# Swaps in a minibinder against dihydrofolate reductase

This site on dihydrofolate reductase from Candidatus Roizmanbacteria posed a problem of mixed chemistry. Its leucines and aromatic rings lay among lysines, arginines and acidic residues, so a binder had to cover nonpolar surface without burying charges that had no partner.

Target sequence: MTISLIAALTEKRVIGNKNRIPWHIKDDLLHFKHLTLNHTVIMGRTTFDSLMEYYKKSGRPLPDRRHVIVSRDTDYTVDLPGCFIAHSVDSALKIAVEKETAAILATASVAKGGPEGEGEVFVSGGASIFKQTIGQADRLHLTIVQGEFEGDTYFPDYSEFKKVVGKEDKKTDTGLTYTFLDLER

Starting minibinder, 69 residues: NNEEEKERKVEEMLKIVLEVKEEMKKKYGEFKNDKTEEEMREIIESYGDFLLEDDYEDYFYLIVLKLFQ

Modelled complex:
């Protein structure tokens, strides 16, 4: 079971400025989709509520992901399949691992001698949740965006993740350069 | 054609996200996302080609994340 953080950031660790992300990278959207689809994702309450409101108003079901929503508000509730509430980061990680493990065991594909160490849970942010979870993370899936961007919100220091397990340099159609960087301790 | 379909899907999504923005303001008061309608349109349009894909439903999730954090 792998605990991963997934984020897009600058070389100076900027992840946002006044609720704005100053880049729009089509391939990063696909990258996030491919990594997280059918997996368990940990996110904050405000981000999840935005998703829930969108899908409620659109009349569509949430896409195939399990959600563990972090909220310190004990009155916060969600009545949707595959959605689970945690009131601390530590309990969120425990719940996410439990639900990911149960999902793997429920599928017949495991009986085909599938890969060992299968199962991965993803922390998608924001900044506070990244800071609180990075000490327990096994892997980072980073998109490193080149360029100078002002920021007020930062990804935590990740200097202890020194093992490069994947690196792919890329460029958008407009010439913005970025790197998909997979790191382990 | 494809440009007209893309514009329709962009407008459809924008209508819904503006309603979501108002609901989030009701629920949390002044919340962190202060993107204007034009800023939201620009973000949706930047990903508009995905809205033409056969599996475009999955891209709504990802675009909503970009719009709201």
């Amino acid at each position: 079971m792998t605990i991963s953080l997934i984020a897009a950031l600058t070389e100076k660790r900027v992840i946002g400025n006044k609720n704005r992300i100053p880049w729009h990278i089509k391939d990063d959207l696909l990258h996030f989709k491919h990594l997280t689809l059918n997996h368990t994702v940990i996110m904050g309450r405000t981000t999840f509520d935005s998703l829930m409101e969108y899908y409620k108003k659109s009349g569509r079901p949430l896409p195939d992901r399990r959600h563990v929503i972090v909220s310190r508000d004990t009155d916060y509730t969600v009545d949707l399949p595959g959605c689970f509430i945690a009131h601390s980061v530590d309990s969120a990680l425990k719940i996410a691992v439990e639900k990911e493990t149960a999902a793997i065991l429920a599928t017949a594909s495991v009986a085909k001698g599938g890969p060992e160490g299968e199962g991965e849970v993803f922390v998608s942010g924001g900044a506070s949740i990244f800071k609180q979870t990075i000490g327990q993370a096994d892997r980072l899936h980073l998109t490193i965006v080149q360029g100078e961007f002002e920021g007020d919100t930062y990804f935590p220091d990740y200097s202890e993740f020194k093992k490069v397990v994947g690196k792919e340099d890329k460029k958008t159609d407009t010439g913005l350069t970025y790197t998909f960087l997979d790191l382990e301790r | 054609n494809n440009e007209e379909e893309k514009e329709r899907k962009v407008e459809e999504m924008l209508k819904i996200v503006l309603e979501v923005k108002e609901e989030m303001k009701k629920k949390y008061g002044e919340f962190k996302n202060d993107k204007t309608e034009e800023e939201m349109r620009e973000i949706i349009e930047s990903y508009g080609d995905f809205l033409l894909e056969d599996d475009y439903e999955d891209y709504f999730y990802l675009i909503v994340l970009k719009l709201f954090q």

Every structure and outcome here came from computation, with no assay behind it.

At the start, binder helix 1 lay along the target helix carrying D49, S50 and Y54. Helix 2 met the target from H24 to L30, and helix 3 reached in among target L29, F32 and L51. Each mutant was made from, and compared with, the baseline, meaning the best design up to that point.

## M13→Q + I16→W

This pair was predicted to diminish binding and was not kept. In helix 1, Q13 stayed against target Y54 and added a hydrogen bond to it, while W16 added target K57 to the isoleucine's contacts with Y54 and S58. The salt bridge to target K57 passed from binder E23 to E19. These contacts did not clearly explain the decline.

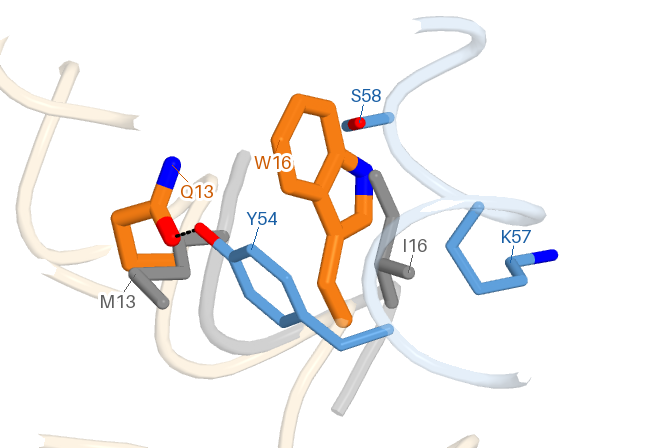
M13→Q + I16→W beside target Y54, K57 and S58, with old side chains in gray, new ones in orange and target residues in blue. The close-ups each come from a single predicted structure, whose polar contacts are dashed; the text goes by what most predictions agree on, which may be fewer bonds.

## V20→N + L65→Y

The mutant was expected to be a far weaker binder and was dropped. V20 in helix 1 had rested on target S50, E53 and Y54, and L65 in helix 3 on target F32 and L51. The new complex could not be modelled reliably. A buried amide or an oversized ring might have been responsible, but the two effects could not be separated.

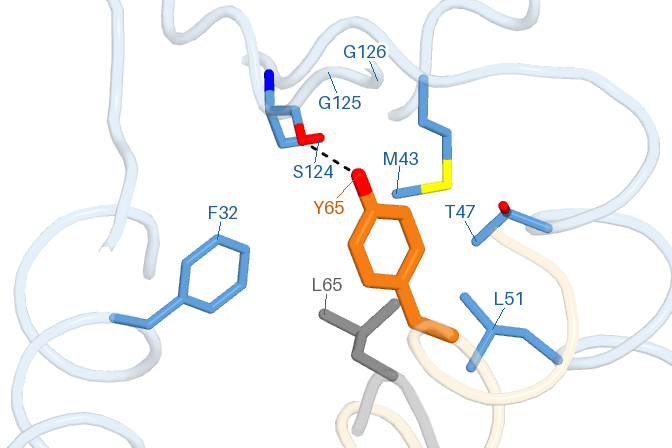
L65→Y among target F32, M43, T47, L51 and S124.

## F50→I

Predicted binding was about the same, and the baseline kept F50. This helix 2 ring had covered target K26, L29 and L30, whereas isoleucine reached only K26 and L29. Binder E53 replaced binder D49 as the salt-bridge partner of target K26. A smaller nonpolar side chain apparently sufficed here.

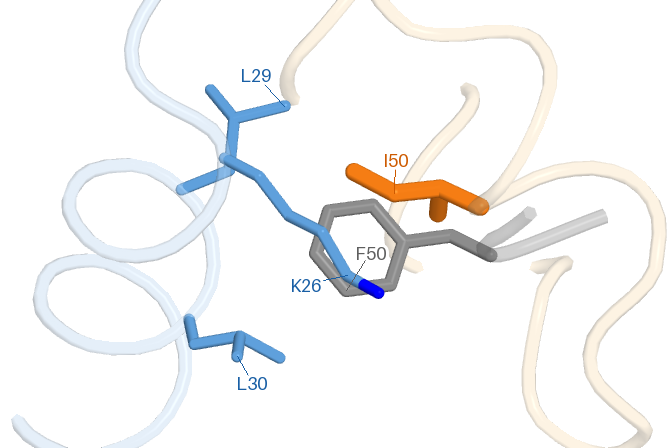
F50→I next to target K26, L29 and L30.

## I16→E + F50→W

Together, these swaps were predicted to destabilize the complex severely, and neither was carried forward. One put a charge where binder I16 had touched target Y54 and S58, and the other enlarged the ring facing target K26, L29 and L30. No dependable bound structure emerged, so charge burial and crowding remained only possible explanations.

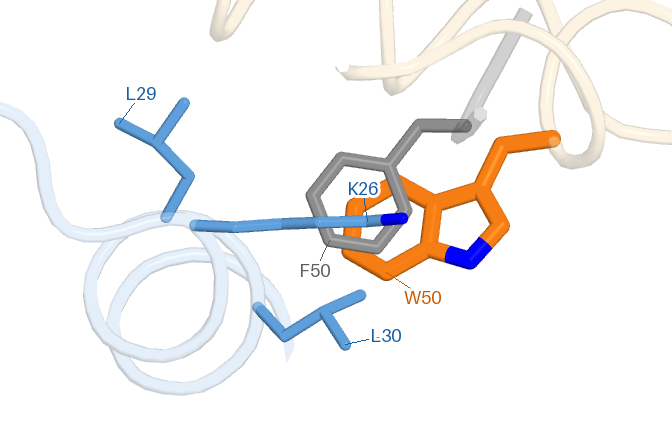
F50→W with target K26, L29 and L30.

## Y56→E + D58→E

This mutant was predicted to boost binding and became the baseline. In helix 3, Y56 had only grazed target R60, but E56 formed a salt bridge with it. E58 kept the aspartate's contact with target K33 and, being one carbon longer, also paired with target R65. Binder Y59 gained a hydrogen bond to target K33. Better matching of this basic patch probably helped, though neither swap was tested alone.

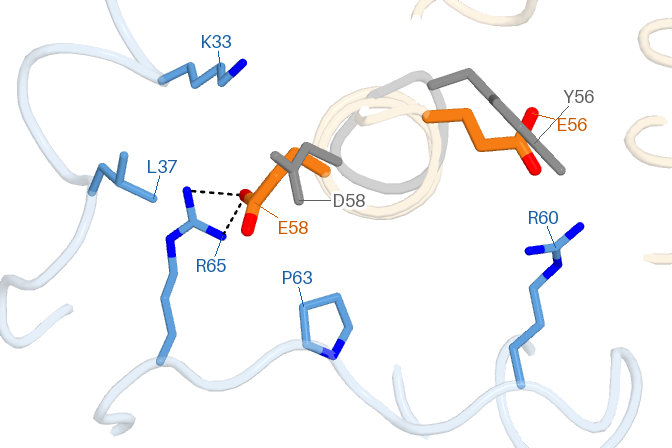
Y56→E + D58→E near target K33, R60, P63 and R65.

## S46→N + F50→D

The two helix 2 swaps were predicted to impair binding and were discarded. Like the serine, N46 made little contact with target H24 and K26. D50 formed a salt bridge with target K26 but gave up L29 and L30, and binder D49 lost its own bridge to that lysine. The likely cost was uncovering the leucines merely to exchange one ion pair for another.

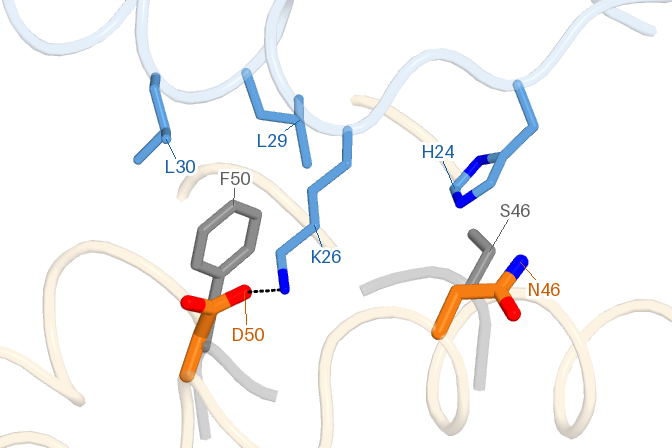
S46→N + F50→D alongside target H24, K26, L29 and L30.

## K35→Y

This swap left predicted binding essentially unchanged, so K35 stayed. The lysine, in the loop before helix 2, had hydrogen-bonded to the backbone of target N19. Tyrosine bonded to the backbone of target I21 instead and leaned on R20, which looked like an even trade.

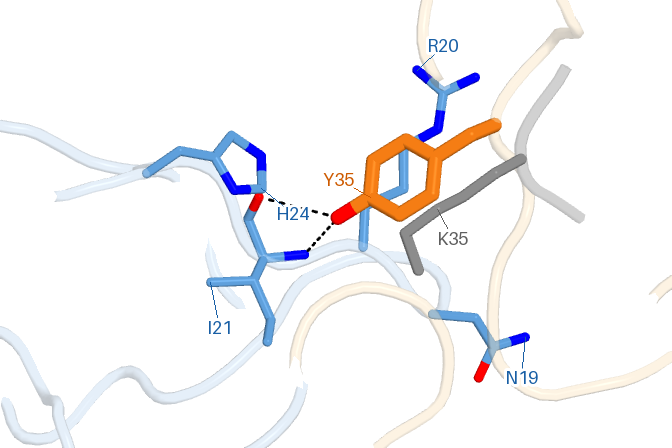
K35→Y by target N19, R20, I21 and H24.

## S46→F

Phenylalanine was predicted to stabilize the complex, and it joined the baseline. Where serine had scarcely reached target H24 and K26 from helix 2, the ring lay against both, and the residue's backbone hydrogen-bonded to K26. Binder Y47 also gained a hydrogen bond to target H24, and binder D34 a salt bridge to target R20. The ring probably filled space over the histidine and the lysine's carbon chain that serine and asparagine had left open.

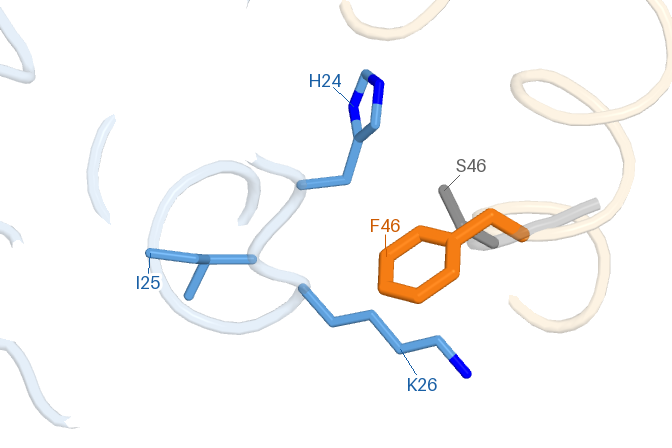
S46→F with target H24, I25 and K26.

## K32→M + K35→F

The mutant was expected to bind about as well as the baseline and was not adopted. At binder loop position 32, both side chains stayed at the fringe of target N19. F35 kept contact with target R20 but lost the hydrogen bond to the N19 backbone, again suggesting that this bond was dispensable.

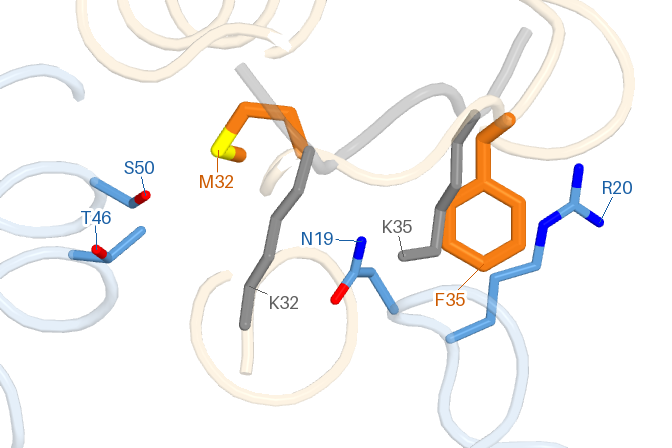
K32→M + K35→F near target N19, R20, T46 and S50.

## E23→V

No real change in binding was predicted, and E23 remained. Valine removed a negative charge from helix 1 that had sat close to target E53, and it still touched that residue, but no longer target K57. Either the repulsion was mild or the lost contact offset its relief.

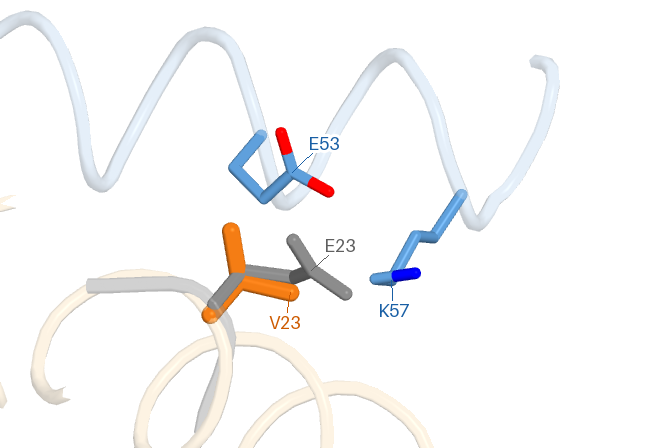
E23→V opposite target E53 and K57.

## L62→Y + F68→L

These helix 3 swaps were predicted to diminish binding sharply and were rejected. L62 had nestled against target L29, F32 and K33. Tyrosine kept L29 and F32, left K33 and hydrogen-bonded to target D28. L68 made no consistent contact, whereas the phenylalanine had met target S50. Crowding at 62, a gap at 68, or both may have outweighed the new bond.

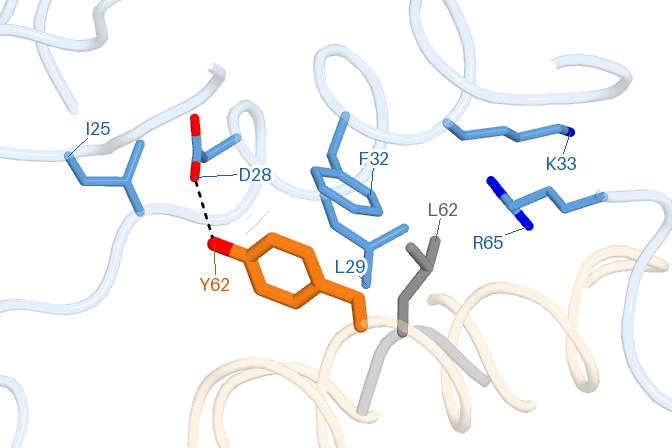
L62→Y amid target D28, L29, F32 and K33.

## V20→D + D34→W

A weaker binder was expected from this pair, so the baseline stood. D20 held on to target S50 but lost E53 and Y54, and binder M13 and V17 also came away from Y54. In the loop, W34 exchanged a salt bridge to target R20 for a backbone hydrogen bond. The losses along helix 1 suggested that a carboxylate near target E53 loosened the helix, although W34 could have contributed.

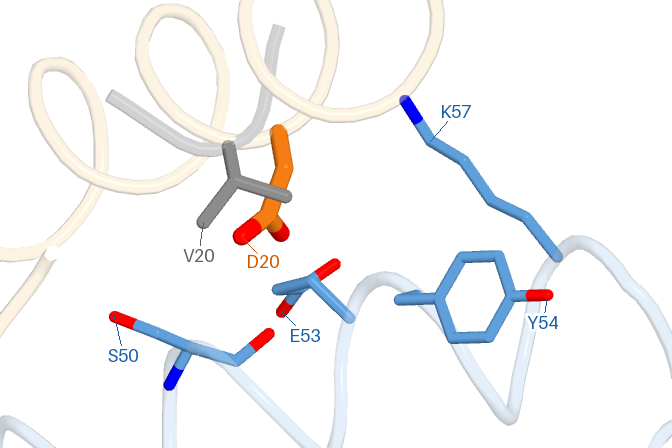
V20→D facing target S50, E53, Y54 and K57.

## F60→E + L62→P

This combination was predicted to improve binding, and both helix 3 swaps were carried forward. F60 had simply rested against target Y54 and R60, while E60 stayed against Y54, hydrogen-bonded to it and formed a salt bridge with R60. P62 retained target L29 but lost F32 and K33. Binder I16 and V20 also gained contact with target K57.

The new polar pairings may have outweighed the lost packing, or proline, which usually strains a helix, may have adjusted how this one sat. Neither swap could be credited alone.

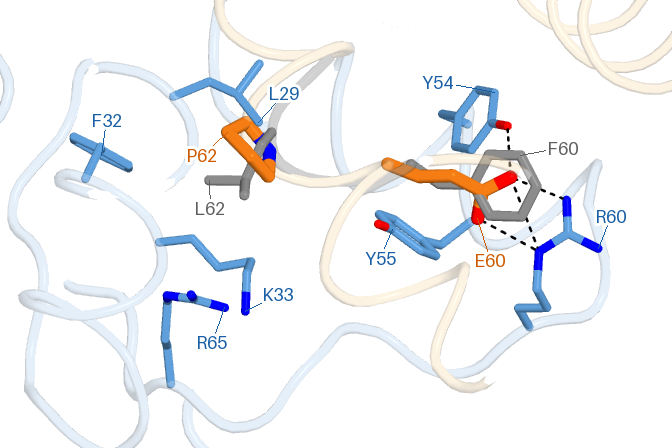
F60→E + L62→P with target L29, F32, K33, Y54 and R60.

## M24→N + F68→L

The swaps were predicted to destabilize the complex and were set aside. M24 in helix 1 had stretched across target D49, S50 and E53, but the shorter asparagine offered only a hydrogen bond to S50. Nearby, binder Y28 lost its packing against target R45 and D49. L68 still touched target S50, which pointed toward position 24, yet F68→L had now appeared in two poorer mutants and could not be cleared.

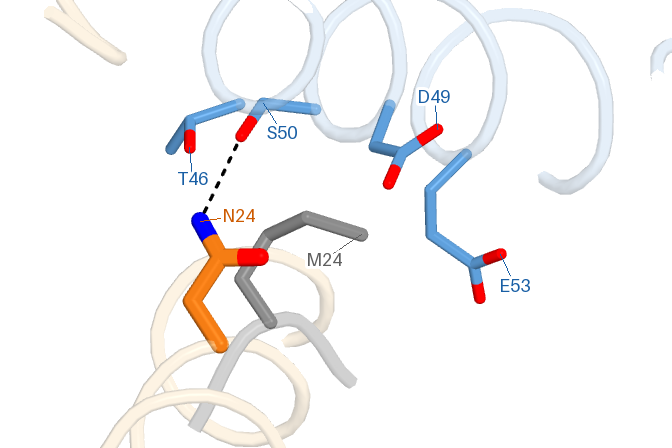
M24→N beside target T46, D49, S50 and E53.

## E60→Q + Q69→L

Predicted binding held roughly level, and neither swap was kept. Q60 preserved the packing and hydrogen bond with target Y54 but lost the salt bridge to R60, which binder E57 picked up. At the binder's C-terminus, L69 touched target R20 and I21, whereas glutamine had met T47 and the S124 backbone. The charge at binder position 60 seemed replaceable, perhaps because another acid was nearby.

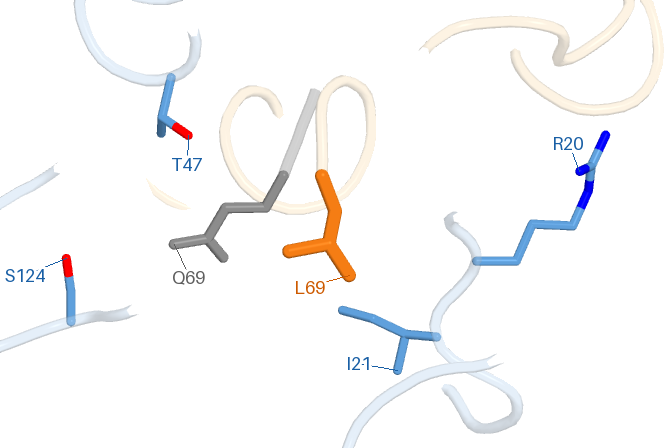
Q69→L among target R20, I21, T47 and S124.

## K27→M

Methionine was predicted to make little difference to binding, so K27 was retained. The swap replaced a salt bridge from helix 1 to target D49 with packing against D49 and E53. Ion pairs exposed to water often contribute little, which might explain why the two side chains did about equally well.

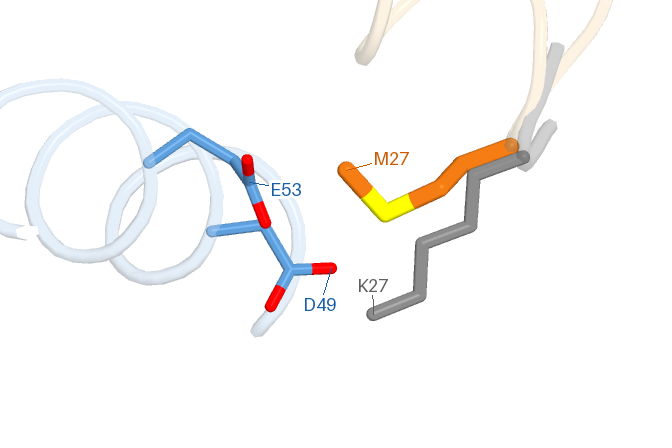
K27→M next to target D49 and E53.

## The final design and what the target favored

The best design combined S46→F + Y56→E + D58→E + F60→E + L62→P and was expected to be a far stronger binder than the starting one.

Final sequence: NNEEEKERKVEEMLKIVLEVKEEMKKKYGEFKNDKTEEEMREIIEFYGDFLLEDDEEEYEYPIVLKLFQ

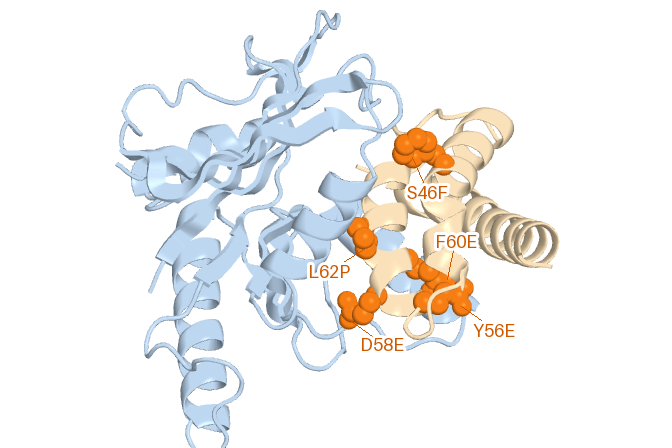
The whole final complex, with the target in pale blue, the binder in pale orange and side chains that differ from the start as orange spheres.

The predictions favored a nonpolar core with acids facing the target's arginines. Binder M13, I16, V17, V20 and M24 covered the target helix around S50 and Y54, while Y61, V64 and L65 gathered around target L51. Y61 also hydrogen-bonded to target H67, and binder Y47 to the backbone of target I25, though neither tyrosine was varied.

On helix 2, the clearest preference was for an aromatic ring at position 46, over target H24 and K26, the only gain traced to a single swap. Position 50 did equally well with phenylalanine or isoleucine. On helix 3, glutamates at 56, 58 and 60, near target R60 and R65, came with predicted gains, although glutamine at 60 also appeared to serve, keeping the hydrogen bond to target Y54. Compact proline at 62 accompanied a gain. Binder positions 23, 27, 32, 35 and 69 tolerated the swaps tried.

The predictions disfavored mutants with polar or charged residues in the nonpolar stripe of helix 1, aspartate or tryptophan at 50, tyrosine at 62 or 65, or leucine at 68. All of these came from paired swaps, so individual blame remained uncertain. Across them, a new hydrogen bond or salt bridge was no guarantee of better predicted binding, particularly when packing was lost around it.